The target is a DUF3240 domain-containing protein from a Gemmatimonadales bacterium, with the sequence: MHRLFFITYSGTHPSLVTDVLKEKHVTGYTCVQEACGEGVSGPRQGSRAFPGQTALFFSVVPADRYEDLVRALKAQARSMPDGERLHVSTLGVEEFF

Its binding site lies mostly on β-strands, which present a hydrophobic face bordered by polar and charged residues. The starting design is a 90-residue minibinder: GKSNLSVKELIEIIQEILAKLGGIKVDFDDPDDDDASLVRIVLLALAVAHIAGYGKQALEQLEKALPPETLKKVRSDPEYQILVDLIKRQ

Folding the sequences together gives this model.
């Protein structure tokens, strides 16, 4: 029995997410991140309308460990600075082939 | 075509797609029946399919199965575009 965790982070401090993952010994996750800072062109116009960048983190973890992980991530989400967001979704994975 | 696809109907479509592709069997937590939940469910489905190595196939079948109005909502989400770009690089 496994569960997927799926994290969306918007902000300038991705270590707030990766530190929790490291603390909970999650090493096999996918991270996808947009370029941070100035946009390549268009509506960005040199403005930095934070929360800076959006990153996705996701992985499938054993069910016996996911509750502690998800609880830590949700606690982190509640402690985010104003203007930064962390959202955690989960999905039960019963068979995985 | 209005946004008439329920969250329950979306879950059934996704579960059929995932089972067909690789025998992937998933269980969604009790989701709200709203547009944000539709998008989130699609993201979760694509994420698990990507991890299982069926990301491209899942994306193709999902976009064929969804009504145009549901696709419009999902495609307008920047997280969807990020995940699609990752899947297509594979």
């Amino acid at each position: 029995m496994h569960r997927l965790f799926f994290i969306t982070y918007s902000g300038t401090h991705p270590s707030l997410v990766t530190d929790v993952l490291k603390e909970k010994h999650v090493t096999g996750y996918t991270c996808v991140q947009e370029a941070c800072g100035e946009g390549v062109s268009g509506p960005r116009q040199g403005s930095r309308a934070f929360p800076g960048q959006t990153a996705l983190f996701f992985s499938v973890v054993p069910a016996d460990r996911y509750e502690d992980l998800v609880r830590a991530l949700k606690a982190q989400a509640r402690s985010m600075p104003d203007g930064e967001r962390l959202h955690v979704s989960t999905l039960g994975v019963e068979e995985f082939f | 075509g209005k946004s008439n696809l329920s969250v329950k109907e979306l879950i059934e479509i996704i579960q059929e797609i995932l089972a067909k592709l690789g025998g992937i069997k998933v269980d969604f937590d009790d989701p709200d029946d709203d547009d944000a939940s539709l998008v989130r469910i699609v993201l979760l489905a694509l994420a698990v399919a990507h991890i299982a190595g069926y990301g491209k196939q899942a994306l193709e079948q999902l976009e064929k199965a969804l009504p145009p109005e549901t696709l419009k909502k999902v495609r307008s989400d920047p997280e969807y575009q990020i995940l699609v770009d990752l899947i297509k690089r594979q």

All structures and binding outcomes described here come from computational prediction, and none has been tested experimentally.

At the outset, binder helix 2 lies against target L4, F6, F58 and L91, and helix 5 reaches target T8, V32 and L56. The binder's first strand forms backbone hydrogen bonds with target G92, E94 and E95. Each step makes two substitutions in the parent sequence, meaning the best binder so far, and is compared with it.

The first step, D29P with Y54G, gives a poorer predicted binder. Loop residue D29 forms a salt bridge with target R3, whereas proline has no charge and only grazes target T90. Position 54, in helix 3, makes no lasting target contact in either form, though glycine may destabilize the helix. Either substitution could be responsible.

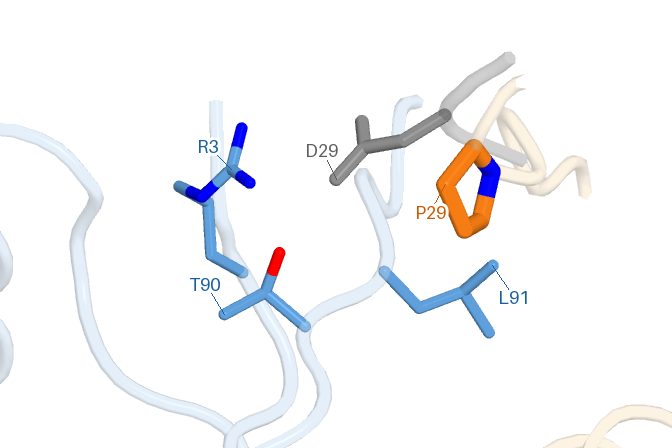
D29P near target R3, T90 and L91, with the old side chain in gray, the new one in orange and target residues in blue. Each close-up shows one of several predicted models, with close polar atoms joined by dashes; the text counts only contacts that most of the models share.

L43F and I51V, both in helix 2, are expected to reduce affinity greatly. In the parent sequence, L43 rests on target F6, and I51 spans target F58, S59, V60 and F96. The variant cannot be placed reliably on the target; phenylalanine may crowd the first site, or valine may underfill the second.

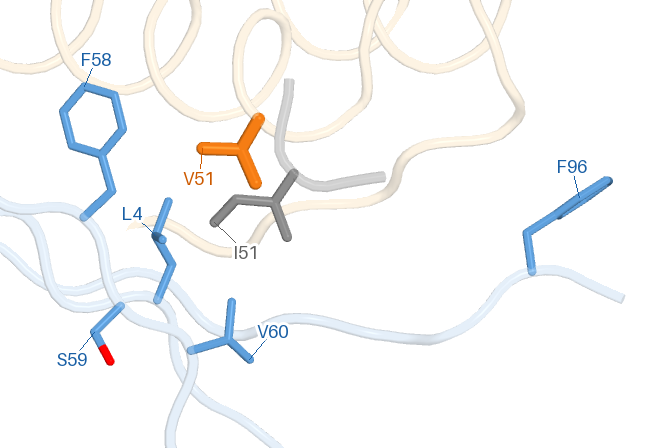
I51V with target L4, F58, S59, V60 and F96.

The loop substitutions I24V and F28L yield a poorer predicted binder. Position 24 still only brushes the target near E95, and leucine keeps the contact of F28 with target L91. Binder V48 shifts from target L91 to L4, but these small differences do not clearly explain the result.

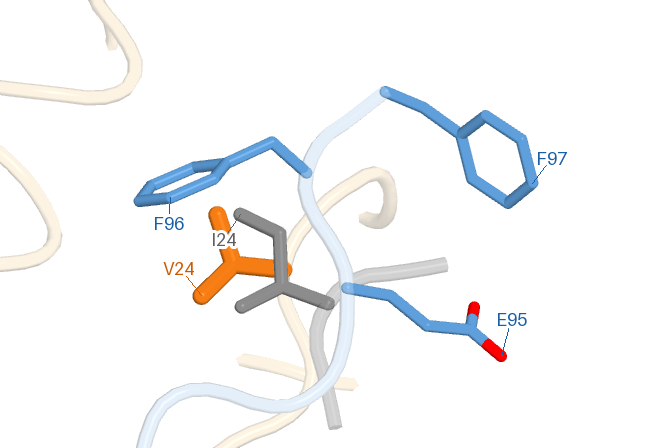
I24V beside target E95, F96 and F97.

Pairing K25Y with D29Q produces a far poorer predicted binder. K25 sits in the binder strand, its backbone bonded to target E94 and E95. Tyrosine removes a positive charge beside these acidic residues, while glutamine removes the negative charge facing target R3. Both losses may matter, although the variant has no dependable modelled complex.

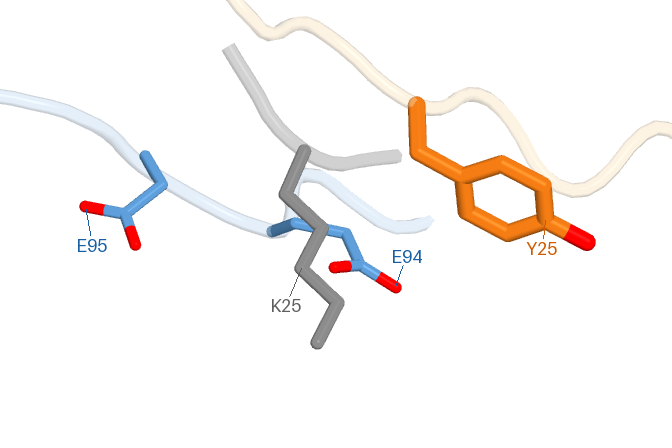
K25Y beside target E94 and E95.

A47D in helix 2 and L83Q in helix 5 are together expected to reduce affinity sharply. A47 nestles among target L4, F6 and F58, and L83 also meets that F58. No convincing binding mode remains, plausibly because charged or polar groups are costly to bury against a nonpolar surface.

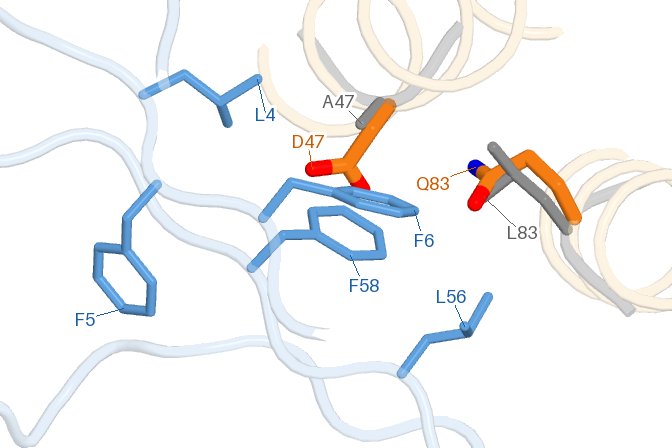
A47D and L83Q, overlaid on the parent's pose, with target L4, F5, F6, L56 and F58.

With A52R and L86Q, predicted affinity is essentially unchanged, and the parent sequence stays. Arginine in helix 2 preserves the contact with target F96, while glutamine in helix 5 keeps target V32 but loses F58. These two positions appear to tolerate polar side chains.

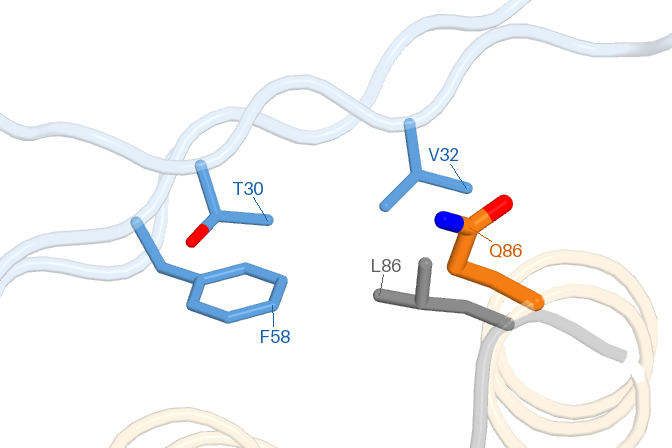
L86Q with target T30, V32 and F58.

The combination of D29E and I82H is a much poorer predicted binder. Glutamate retains the charge at position 29, whereas histidine puts a polar ring where I82, in helix 5, fits against target V32, E34, T54 and L56. The latter is the larger chemical change, but the variant's placement is uncertain and the two effects cannot be separated.

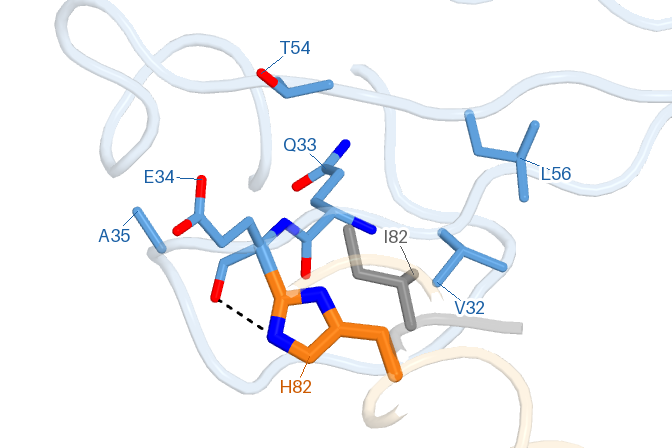
I82H among target V32, Q33, E34, A35, T54 and L56.

D29N with R40M is expected to reduce affinity substantially. Neutral asparagine gives up the salt bridge and scarcely reaches target R3, while methionine in helix 2 stays against target S89. Binder E79 also loses its hydrogen bond to target T8, and binder V48 its contact with target L91, so the cost may be spread across the interface.

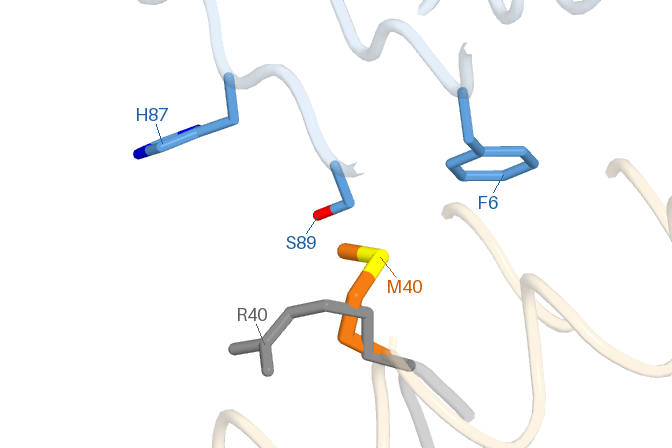
R40M near target F6, H87 and S89.

Combining I24V with A47L gives a far poorer predicted binder. Position 24 is peripheral, but A47 points into the hydrophobic face, where leucine may be too bulky for the helix to sit closely. The prediction offers no trustworthy complex in which to check this.

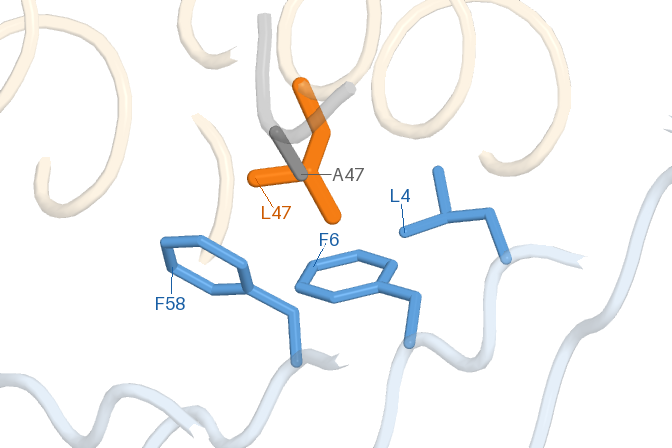
A47L with target L4, F6 and F58.

G22L and L83V are expected to reduce affinity markedly. G22 lies in a loop that just reaches target F97, and L83 leans on target F58. Leucine may restrict the loop, while valine is shorter than the residue it replaces and less suited to a helix. Either could explain why no well-defined complex emerges.

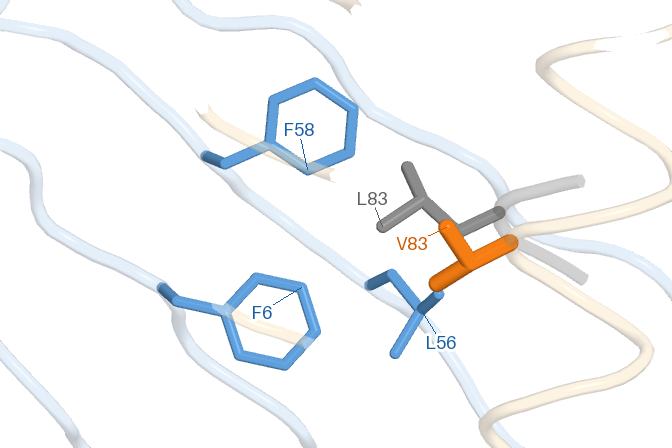
L83V with target F6, L56 and F58.

The step introducing D29R and L43R makes a much poorer predicted binder. One arginine replaces the acidic partner of target R3, and the other replaces the leucine covering target F6. Charge repulsion and charge burial are plausible causes, though the variant's position on the target is unresolved.

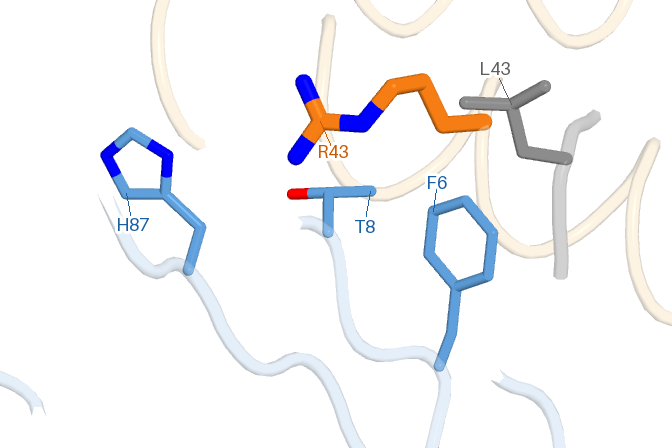
L43R near target F6, T8 and H87.

T70A with P78Y is expected to enhance affinity, and this variant becomes the parent sequence. Position 70, in helix 4, has no persistent target contact before or after. P78 in helix 5 has none either, but tyrosine hydrogen-bonds to target E34 and lies against target E34, F50 and T54. This added surface may help, as may alanine's preference for helices. The gain comes despite loss of the salt bridge from binder D29 to target R3.

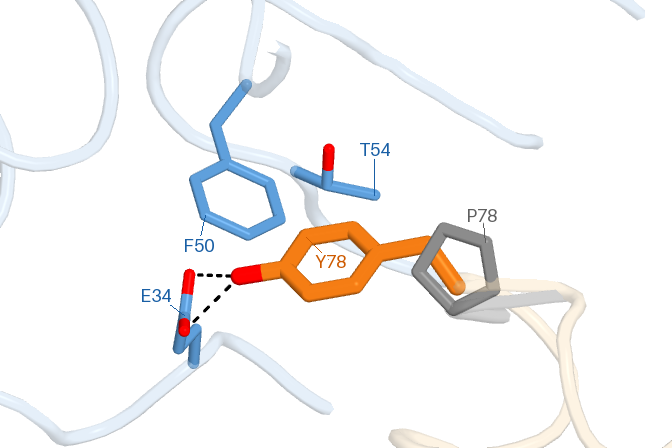
P78Y with target E34, F50 and T54.

Y78P with I82M leaves predicted affinity about level, so the parent sequence is kept. Restoring proline removes the tyrosine contacts, methionine meets target V32, T54 and L56 just as isoleucine does, and the D29 salt bridge returns. Methionine or the recovered bridge may offset the loss, or the tyrosine may contribute less than its contacts suggest.

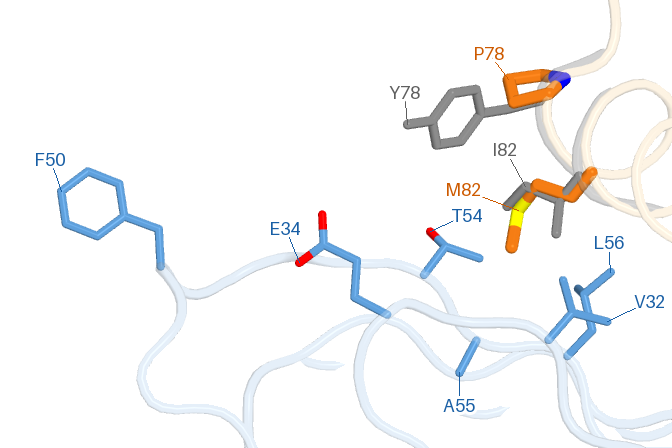
I82M and Y78P with target V32, E34, F50, T54, A55 and L56.

In helix 2, L44M and A47L produce a far poorer predicted binder. Methionine loses target F6 while keeping the other neighbours of L44. Leucine at 47 touches the same residues as alanine, but binder I51 parts from target S59 and V60, and binder L83 from target F58. As in the earlier A47L variant, extra bulk may hold the surfaces apart.

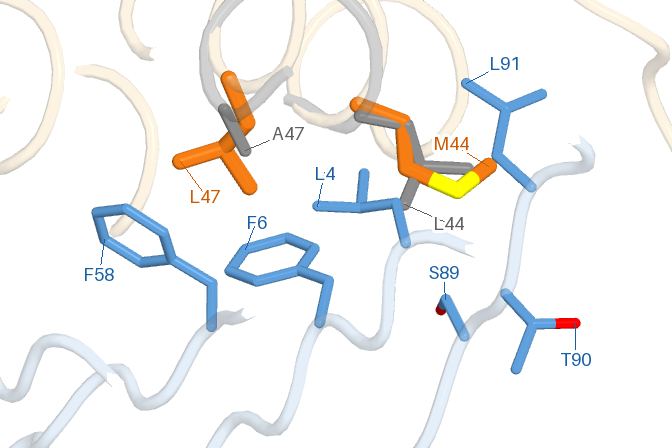
L44M and A47L with target L4, F6, F58, S89, T90 and L91.

In helix 5, I82M and L86F give a better predicted binder, and both are carried forward. Methionine adds target Q33 and E34 to the existing contacts with V32, T54 and L56. Phenylalanine keeps target V32 and exchanges F58 for T30, and the D29 salt bridge re-forms. The flexible chain and broad ring may cover this strand more fully, although neither is tested alone.

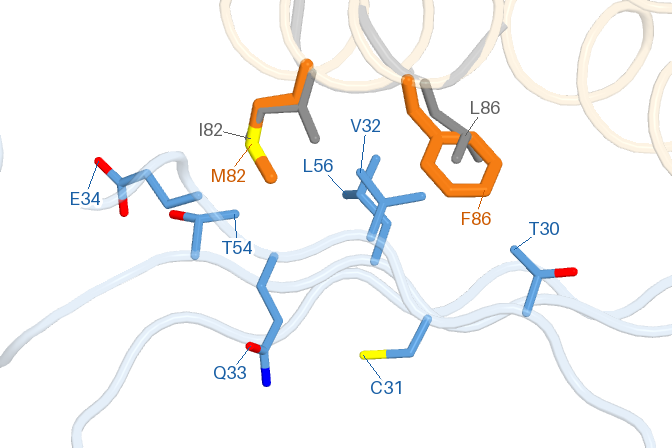
I82M and L86F with target T30, C31, V32, Q33, E34, T54 and L56.

K25R with D27E is expected to have little effect on affinity and is not retained. Both strand positions keep their backbone hydrogen bonds. Arginine gains a salt bridge to target E95, but both residues lose packing against target E94, and position 27 still holds a like charge near it. The pairing may depend more on the backbone than on side-chain length.

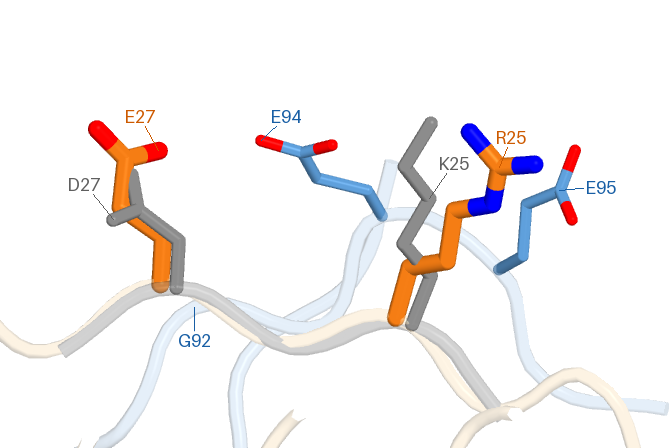
K25R and D27E beside target G92, E94 and E95.

The best design overall carries T70A, P78Y, I82M and L86F. It is a far better predicted binder than the starting design, and its interface is modelled with confidence. Its sequence is: GKSNLSVKELIEIIQEILAKLGGIKVDFDDPDDDDASLVRIVLLALAVAHIAGYGKQALEQLEKALPPEALKKVRSDYEYQMLVDFIKRQ

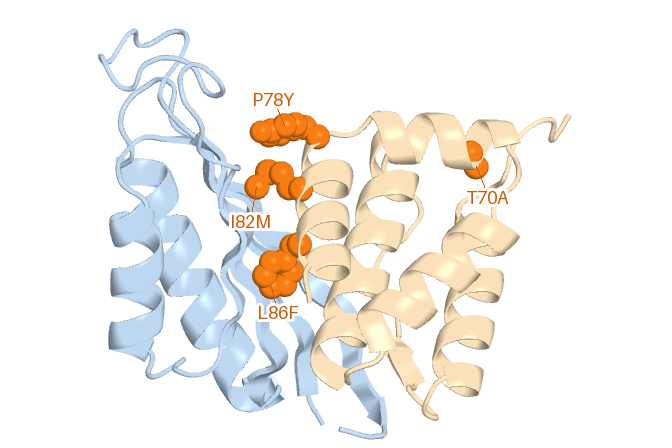
The final complex, with the target in pale blue, the binder in pale orange and side chains that differ from the start as orange spheres.

Because substitutions come in pairs, the preferences of single positions remain inferences. The predictions favor a closely fitted hydrophobic core, with binder L43, L44, A47, I51 and L83 covering target L4, F6, F58 and L91, and with position 47 kept small. Beside it, binder positions 25 and 27 pair through their backbones with the target strand and accept substitutions that preserve charge. Aspartate at 29 appears to suit target R3, since every variant replacing it fares worse, although the salt bridge itself is not indispensable.

The room for predicted improvement lies mainly along helix 5, where tyrosine at 78, methionine at 82 and phenylalanine at 86 together cover the target from T30 to E34, while binder E79 hydrogen-bonds to target T8. The predictions favor extending this rim and leaving the core as it is, avoiding buried charge, added bulk and shortened side chains over the hydrophobic face.